The target is 2-oxo-4-hydroxy-4-carboxy-5-ureidoimidazoline decarboxylase from Actinomycetes.

Target sequence: MPLALAEFNSAPAAELRPTLTACLAVPRWVDTVLEGRPYADFAALSKAADSATPLRRNEIRDAIAAHPRIGERPTSKGSDADWSRSEQSGVDNADEFAAANAEYEARFGHVFLVCASGRSGEELLANLRSRLGNDPETELDVAGAELAKIAQLRLAKAVTA

Starting minibinder: QYSQTLINLFLFLLKPGKEPNERYISKKGYEYMLKKFDGDEEELEEFMEEVADDYEGVKVPPQ

Co-folded model of the target and the binder:
């Protein structure tokens, strides 16, 4: 259940840490948000969260490894290799996207993170293809920017007026 | 936890809706995902509902 802003402003910091960590697993970002309380409205909260960005590269690496996922069950038991190209179902480019996603993980050693809000599947594939060409440190900075966008969406769902 | 690759694939399969940030999955996209879930519609629908919390306006058409 989302938290009303007034409750967010008054709650003990320790009670809020799990919620904020679920938005972005970066302790400095979480601390920045907690230390800025009370907020007059969501826009002030969102701005305070943005003041902790851009994220540092070590923070981005840690956040990718800890990025909260949906559910508690693995769907592919331990391997993305189960995304075989041989499973054509008539949906254009799905196998191409799956292959590019696997290539990304193999090259960079971490999952592909992208903020999907406002983007089409074609835009997501283009984003993935473009990012496959980045050097590793540039790509880490790009992934950090995407994490910050995801964090803002999650924050907006967690704290409501 | 569901793998990020599976989440990314679902997000890729979404089609634009009538409103900004509104998305839906087509019947063909649903069937593609269902194969990844070994035909388990209950598990797939739970997955889609949980992913939709991170993506405004996602709708799952009746199957």
């Amino acid at each position: 259940m989302p938290l009303a802003l007034a409750e967010f402003n008054s709650a003990p910091a320790a009670e809020l840490r799990p919620t904020l960590t679920a938005c972005l697993a970066v302790p400095r970002w979480v601390d920045t948000v907690l230390e800025g309380r009370p907020y007059a409205d969501f826009a002030a909260l969102s701005k305070a969260a943005d003041s902790a960005t851009p994220l540092r590269r070590n923070e981005i690496r840690d956040a990718i490894a800890a990025h909260p996922r949906i559910g508690e069950r693995p769907t592919s038991k331990g391997s993305d290799a189960d995304w075989s190209r041989s499973e054509q179902s008539g949906v254009d480019n799905a196998d191409e996207f799956a292959a590019a996603n696997a290539e990304y993980e193999a090259r960079f050693g971490h999952v592909f993170l992208v903020c999907a809000s406002g983007r089409s599947g074609e835009e997501l594939l283009a984003n993935l293809r473009s990012r496959l060409g980045n050097d590793p440190e540039t790509e880490l900075d790009v992934a950090g920017a995407e994490l910050a966008k995801i964090a803002q969406l999650r924050l907006a769902k967690a704290v409501t007026a | 936890q569901y793998s990020q690759t599976l989440i990314n694939l679902f997000l890729f399969l979404l089609k634009p809706g009538k409103e900004p940030n509104e998305r839906y999955i087509s019947k063909k996209g649903y069937e593609y995902m269902l194969k990844k879930f070994d035909g388990d519609e209950e598990e797939l629908e739970e997955f889609m509902e949980e992913v939709a919390d991170d993506y405004e306006g996602v709708k799952v058409p009746p199957q």

All structures and binding outcomes here are computed predictions, not laboratory measurements.

Step 1 makes the binder mutations F12D and D54Q. F12, in helix 1, lies against the target's N93, A94, F97, G121 and L125, while D54, in helix 3, forms a salt bridge with the target's R154. Per the model, binding drops sharply, and the starting design remains the incumbent. No reliable pose emerges. Putting a charge in a largely nonpolar pocket and removing a salt bridge could each be costly.

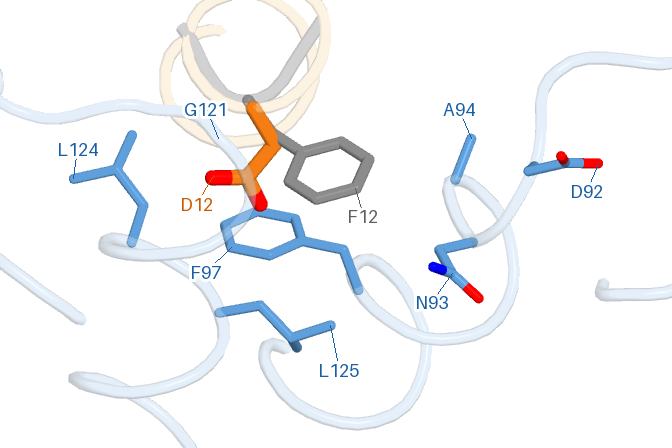
F12D overlaid on the earlier pose near target F97 and L125, with the old side chain gray, the new one orange and target residues blue. In every panel, a dashed line is a polar contact in that particular model; only those that persist from model to model count as bonds in the text.

Step 2 tries K36I and Y55H. K36, in helix 2, rests on the target's W83, and Y55, in helix 3, on its A116. The pair probably makes little difference to binding, and is not kept. I36 touches the target's W83 and S86, while H55 only grazes its I70, A116 and K157. Isoleucine may stand in for lysine's hydrocarbon stem, though a gain at one site could mask a loss at the other.

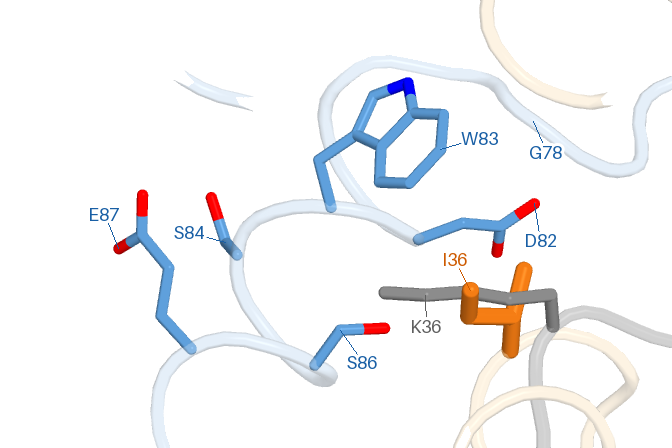
K36I beside target W83 and S86.

Step 3 makes E56S in helix 3, where the glutamate has no lasting contact with the target. The mutation is predicted to be favorable for binding, and this design becomes the incumbent. S56 settles against the target's A116. The binder's Y55 gains a hydrogen bond to target H67 and a backbone bond to A116, and its D53 gains a salt bridge with target K157, although some backbone bonds elsewhere go. A small, uncharged side chain seems to let this end of the helix seat more closely.

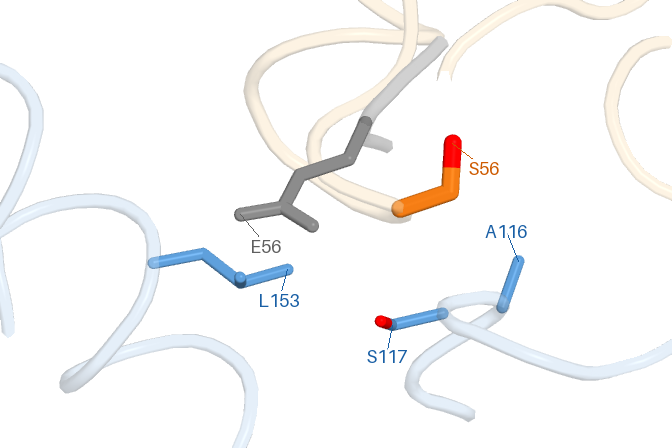
E56S near target A116, S117 and L153, with the earlier binder overlaid on the new pose.

Step 4 makes T5N in helix 1. In the incumbent, T5 leans on the target's W83 and hydrogen-bonds to its D80, N101 and E105. Computationally, the variant binds far less well, and it is dropped. N5 retains only the bond to E105, and the binder's K36 also leaves W83. Asparagine lacks threonine's methyl group, so the inference is that this position needs some nonpolar surface against the tryptophan.

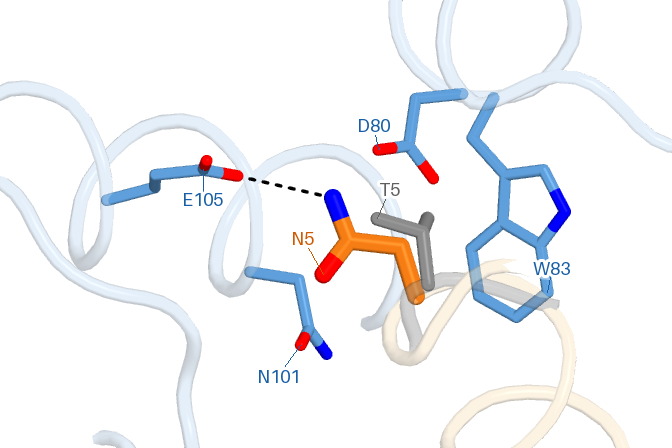
T5N among target D80, W83, N101 and E105.

Step 5 combines F12W with R23L. F12 fills the pocket by the target's F97 and L125, and R23, in a loop, just brushes its G118. The pair likely makes a much looser binder, so the incumbent stays. W12 keeps most of the pocket contacts but misses L125, L23 makes no steady contact, and the binder's T5 loses its bonds to target D80 and N101. The larger ring may displace helix 1, though R23L cannot be excluded as a cause.

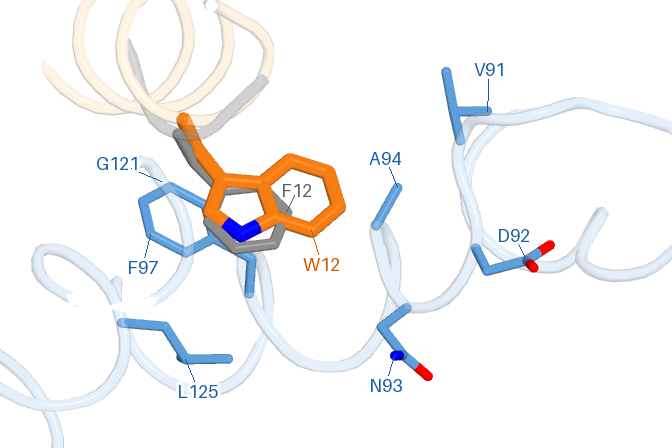
F12W with target A94, F97, G121 and L125.

Step 6 makes D54N. The incumbent's D54 touches the target's I70 and forms salt bridges with its R154 and K157. Under this mutation, predicted affinity falls steeply, and the variant is set aside. N54 still touches I70, but the salt bridges vanish, and the binder's Y55 and S56 lose their hold on target A116. Since asparagine is almost the same size as aspartate, the missing negative charge is the likely cause.

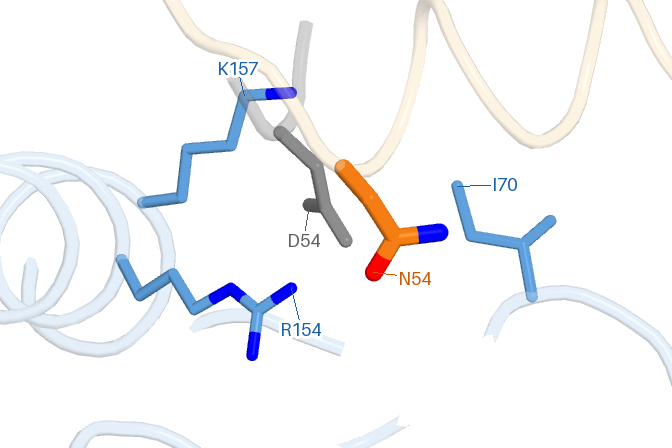
D54N beside target I70, R154 and K157.

Step 7 pairs N8G with E43K. N8, in helix 1, lies on the target's F97 and hydrogen-bonds to its N101 and the backbone of F112. E43, in helix 3, forms salt bridges with the target's R73 and K77. Modelled binding moves far downward, and neither mutation is kept. The complex cannot be placed with confidence. Glycine removes the bonding amide and tends to weaken helices, while lysine brings positive charge to a positive patch, so either could be responsible.

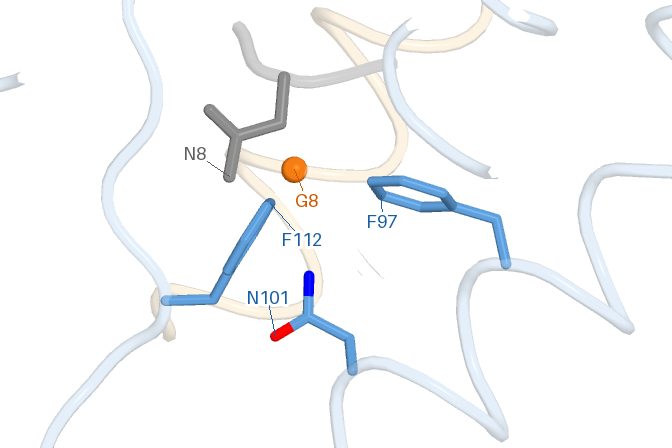
N8G with target F97, N101 and F112.

Step 8 makes S56G, removing the side chain that sits against the target's A116. This probably impairs binding, and serine stays. G56 has no persistent contact, and the binder's Y55 loses its links to target H67, A116 and I150. Together with step 3, this suggests that the position needs a side chain that is small yet able to touch A116. Glycine's flexibility may also unsettle its neighbor.

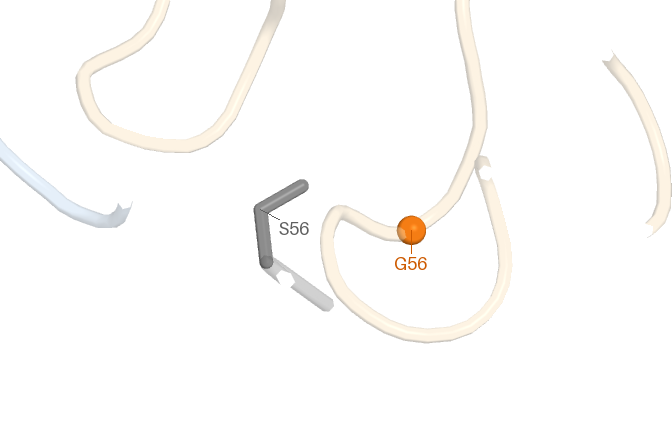
S56G with the earlier binder overlaid on the new pose and no target residue near enough to draw.

Step 9 introduces F37Y and E43Y. F37, in helix 2, only skims the target's K77, whereas E43 pairs with both R73 and K77 of the target. The combination is computed to be unfavorable for binding and is not adopted. Y37 holds no steady contact, and Y43 lies against R73 without any salt bridge. The binder's T5 and L6 also come off target W83. Lost charge pairing is a plausible reason, but neither mutation is tested alone.

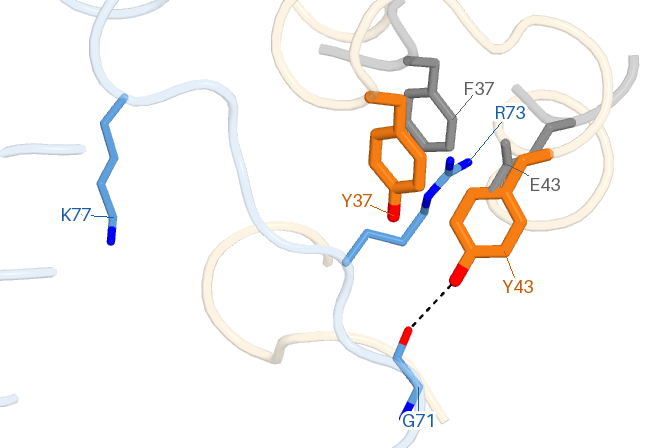
E43Y and F37Y near target G71, R73 and K77.

Step 10 makes L14Q and D54Q. L14, in the loop after helix 1, lightly touches the target's G121, and D54 bridges its R154 and K157. Computationally, this variant compares very poorly with the incumbent, which stays. Q14 grazes G121 much as leucine does. Q54 keeps the contact with target I70 but offers only a hydrogen bond to R154. In line with step 6, a neutral amide seems a poor substitute for the charge, although L14Q may contribute.

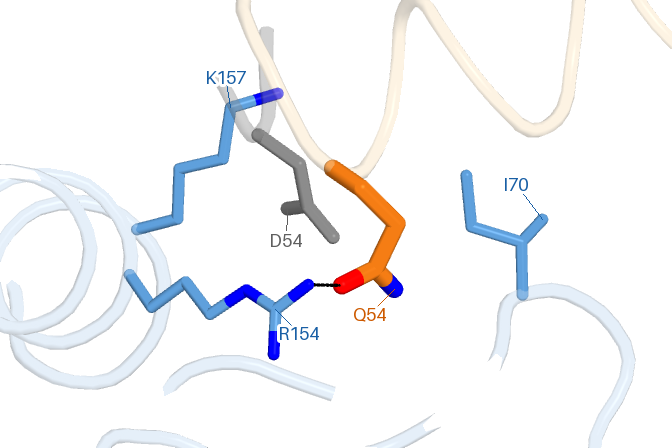
D54Q beside target I70, R154 and K157.

Step 11 tries F12L with E50V. F12 occupies its pocket by the target's F97, and E50, in helix 3, lies against the target's I70. The result is likely a far looser binder, and it is discarded. No dependable pose is found, so contacts cannot explain the outcome. Leucine may underfill a pocket suited to a flat ring, and valine is a poorer helix former than glutamate.

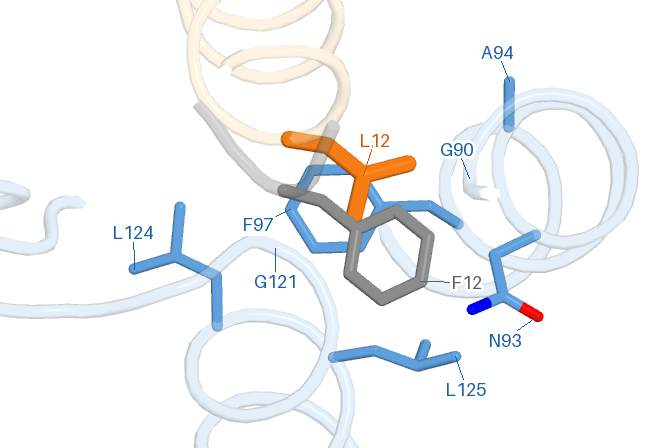
F12L with target A94, F97, L124 and L125.

Step 12 combines L13N and F37Y. L13, at the end of helix 1, makes glancing contact with the target's V91, as F37 does with its K77. Under these mutations, expected affinity drops heavily, and the incumbent is unchanged. The pose is uncertain, and such light contacts hardly explain the loss. One possibility is that these residues support the binder's own fold, which a polar asparagine could disturb.

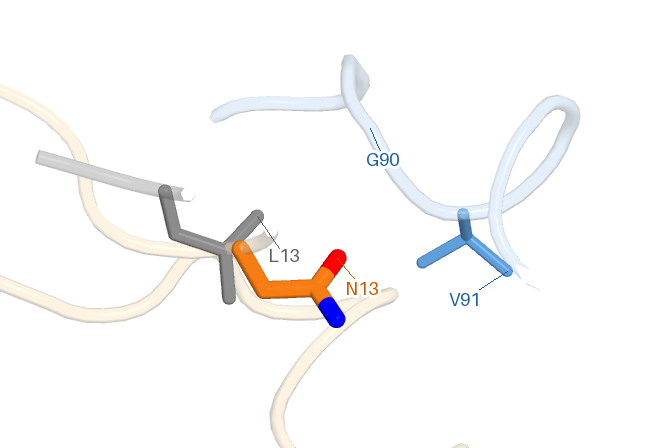
L13N near target G90 and V91.

Step 13 makes S3E, just before helix 1, where the serine hydrogen-bonds to the backbone of the target's G78. Per the model, binding moves downward, so serine is retained. E3 merely grazes the target's R69 and T75, forming no salt bridge with the arginine. The binder's T5 also loses its contacts with target D80, W83 and N101. The short hydroxyl side chain probably helps position the start of the helix.

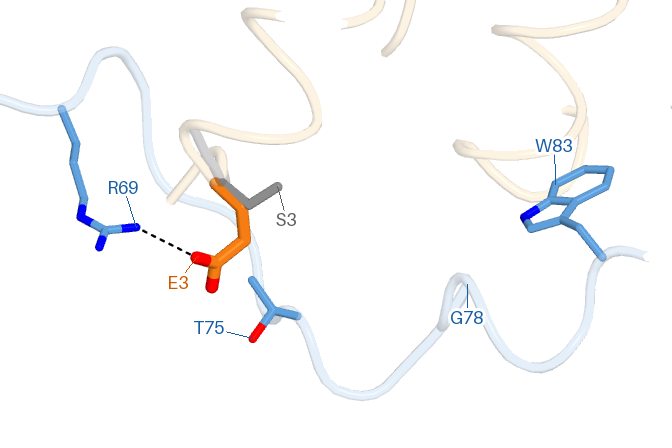
S3E among target R69, T75, G78 and W83.

Step 14 makes L6Y in helix 1, where the leucine rests on the target's W83. The mutation probably weakens binding and is not carried forward. Y6 instead lies against the target's K77 and hydrogen-bonds to its backbone, while the binder's K36 leaves W83 and its T5 loses the bond to target N101. The new bond apparently does not make up for disturbing the packing around the tryptophan.

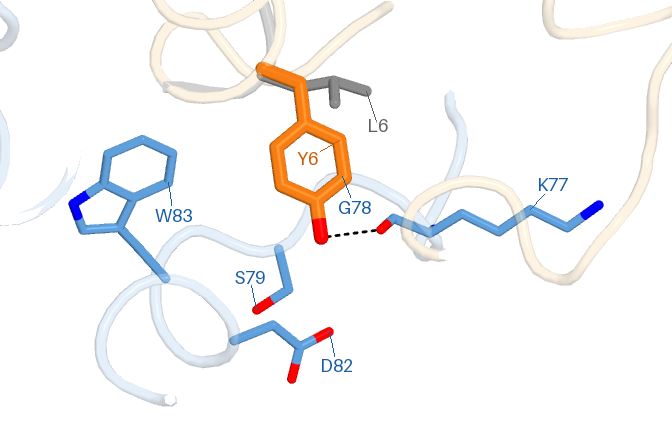
L6Y beside target K77, G78 and W83.

Step 15 makes Y55F. The incumbent's Y55 hydrogen-bonds to the target's H67 and R154, touches its I70 and I150, and pairs backbone to backbone with its A116 and S117. The mutation is predicted to be unfavorable, and tyrosine stays. F55 is left with only a contact to A116, suggesting that the hydroxyl holds the ring in place. The tolerance of Y55H in step 2 is consistent with this, since the starting design lacks these hydrogen bonds.

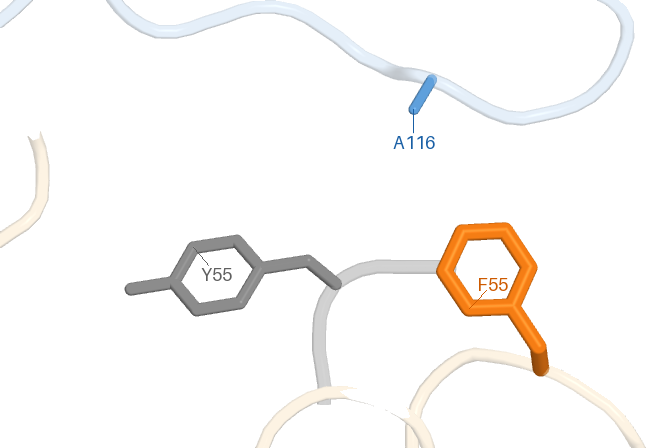
Y55F beside target A116, with the earlier binder overlaid on the new pose.

Step 16 pairs L13I with D54E. L13 brushes the target's V91, and D54 touches its I70 while bridging R154 and K157. Computationally, the variant binds much less well than the incumbent and is dropped. I13 sits more fully on V91. E54 keeps the salt bridge to R154 but loses K157 and I70, and the binder's Y55 loses its backbone bond to target A116. Aspartate's short reach may matter along with its charge, though L13I could share the blame.

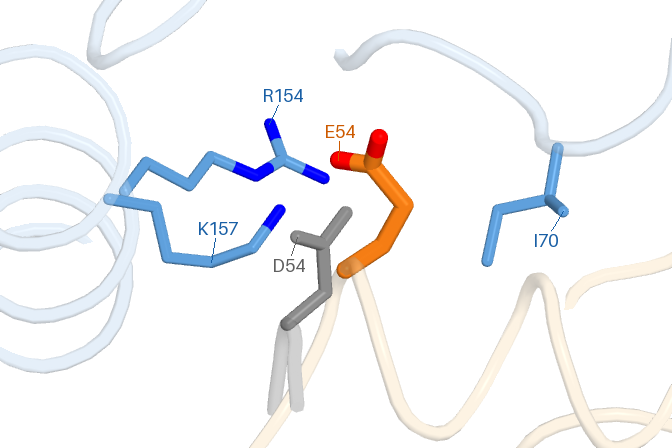
D54E beside target I70, R154 and K157.

Step 17 makes T5M and R23G. T5 touches the target's W83 and hydrogen-bonds to its D80, N101 and E105, while R23 is in marginal contact with its G118. The pair likely makes a far tighter binder, and it becomes the incumbent. M5 gives up those hydrogen bonds and lies across the target's W83, N101 and A102. G23 has no steady contact, and the binder's E43 gains packing against target K77. Read with step 4, this suggests that nonpolar packing matters more than hydrogen bonding at position 5. Glycine may also relax its loop, however, so the credit belongs to the pair.

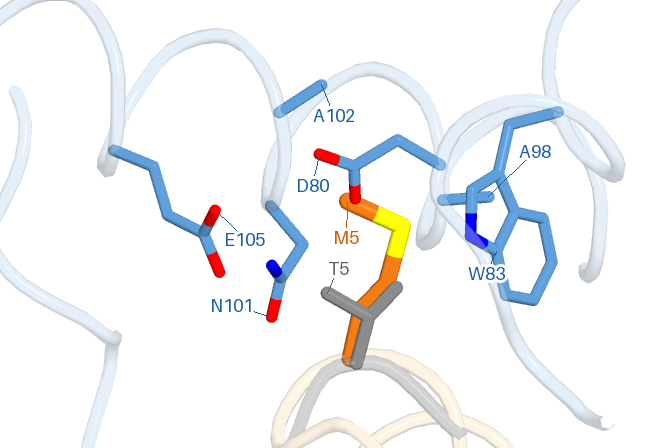
T5M among target D80, W83, N101, A102 and E105.

Step 18 tries F12Y and F37W. In the new incumbent, F12 contacts the target's D92, N93, A94, F97, G121 and L125, and F37 rests on its K77. Under these mutations, modelled affinity declines, and neither is kept. Y12 preserves the pocket contacts and adds a hydrogen bond to the backbone of D92, but W37 and the binder's E43 both lose their packing on K77. That loss, or the cost of burying a hydroxyl, may outweigh the added bond.

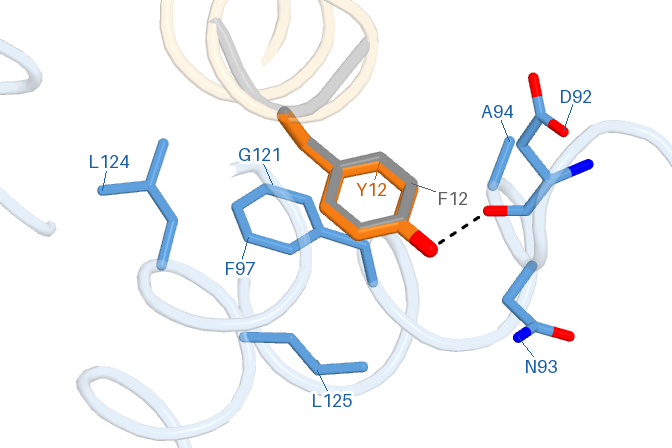
F12Y with target D92, F97, G121 and L125.

The best design overall is that of step 17, which carries T5M, R23G and E56S and is predicted to bind far better than the start.

Final sequence: QYSQMLINLFLFLLKPGKEPNEGYISKKGYEYMLKKFDGDEEELEEFMEEVADDYSGVKVPPQ

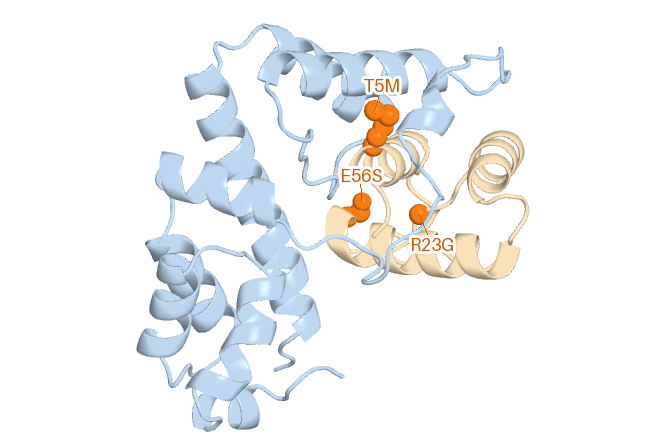
The final complex, with the target pale blue, the binder pale orange and side chains that differ from the start as orange spheres.

For this target, the predictions favor a binder whose first helix presents close-fitting nonpolar side chains: methionine at position 5 and leucines at 6 and 9 around the target's W83, and phenylalanine at 12 by its F97 and L125. Every replacement of F12 fares worse, though always alongside another mutation. Polar anchors accompany this surface, with binder S3 bonding to the target's G78 backbone and binder N8 to its N101 and F112 backbone.

On helix 3, the predictions favor aspartate at 54 facing the target's R154 and K157, tyrosine at 55 reaching its H67, and serine at 56 against its A116. With less certainty, they also favor glutamate at 43 and phenylalanine at 37 near the target's K77.

They argue against neutralizing D54, removing the hydroxyl of Y55, and using asparagine at 5, tyrosine at 6, glutamate at 3, or either glutamate or glycine at 56. Lengthening D54 and replacing L13 also look risky. An added hydrogen bond is not expected to help if it costs the packing around it.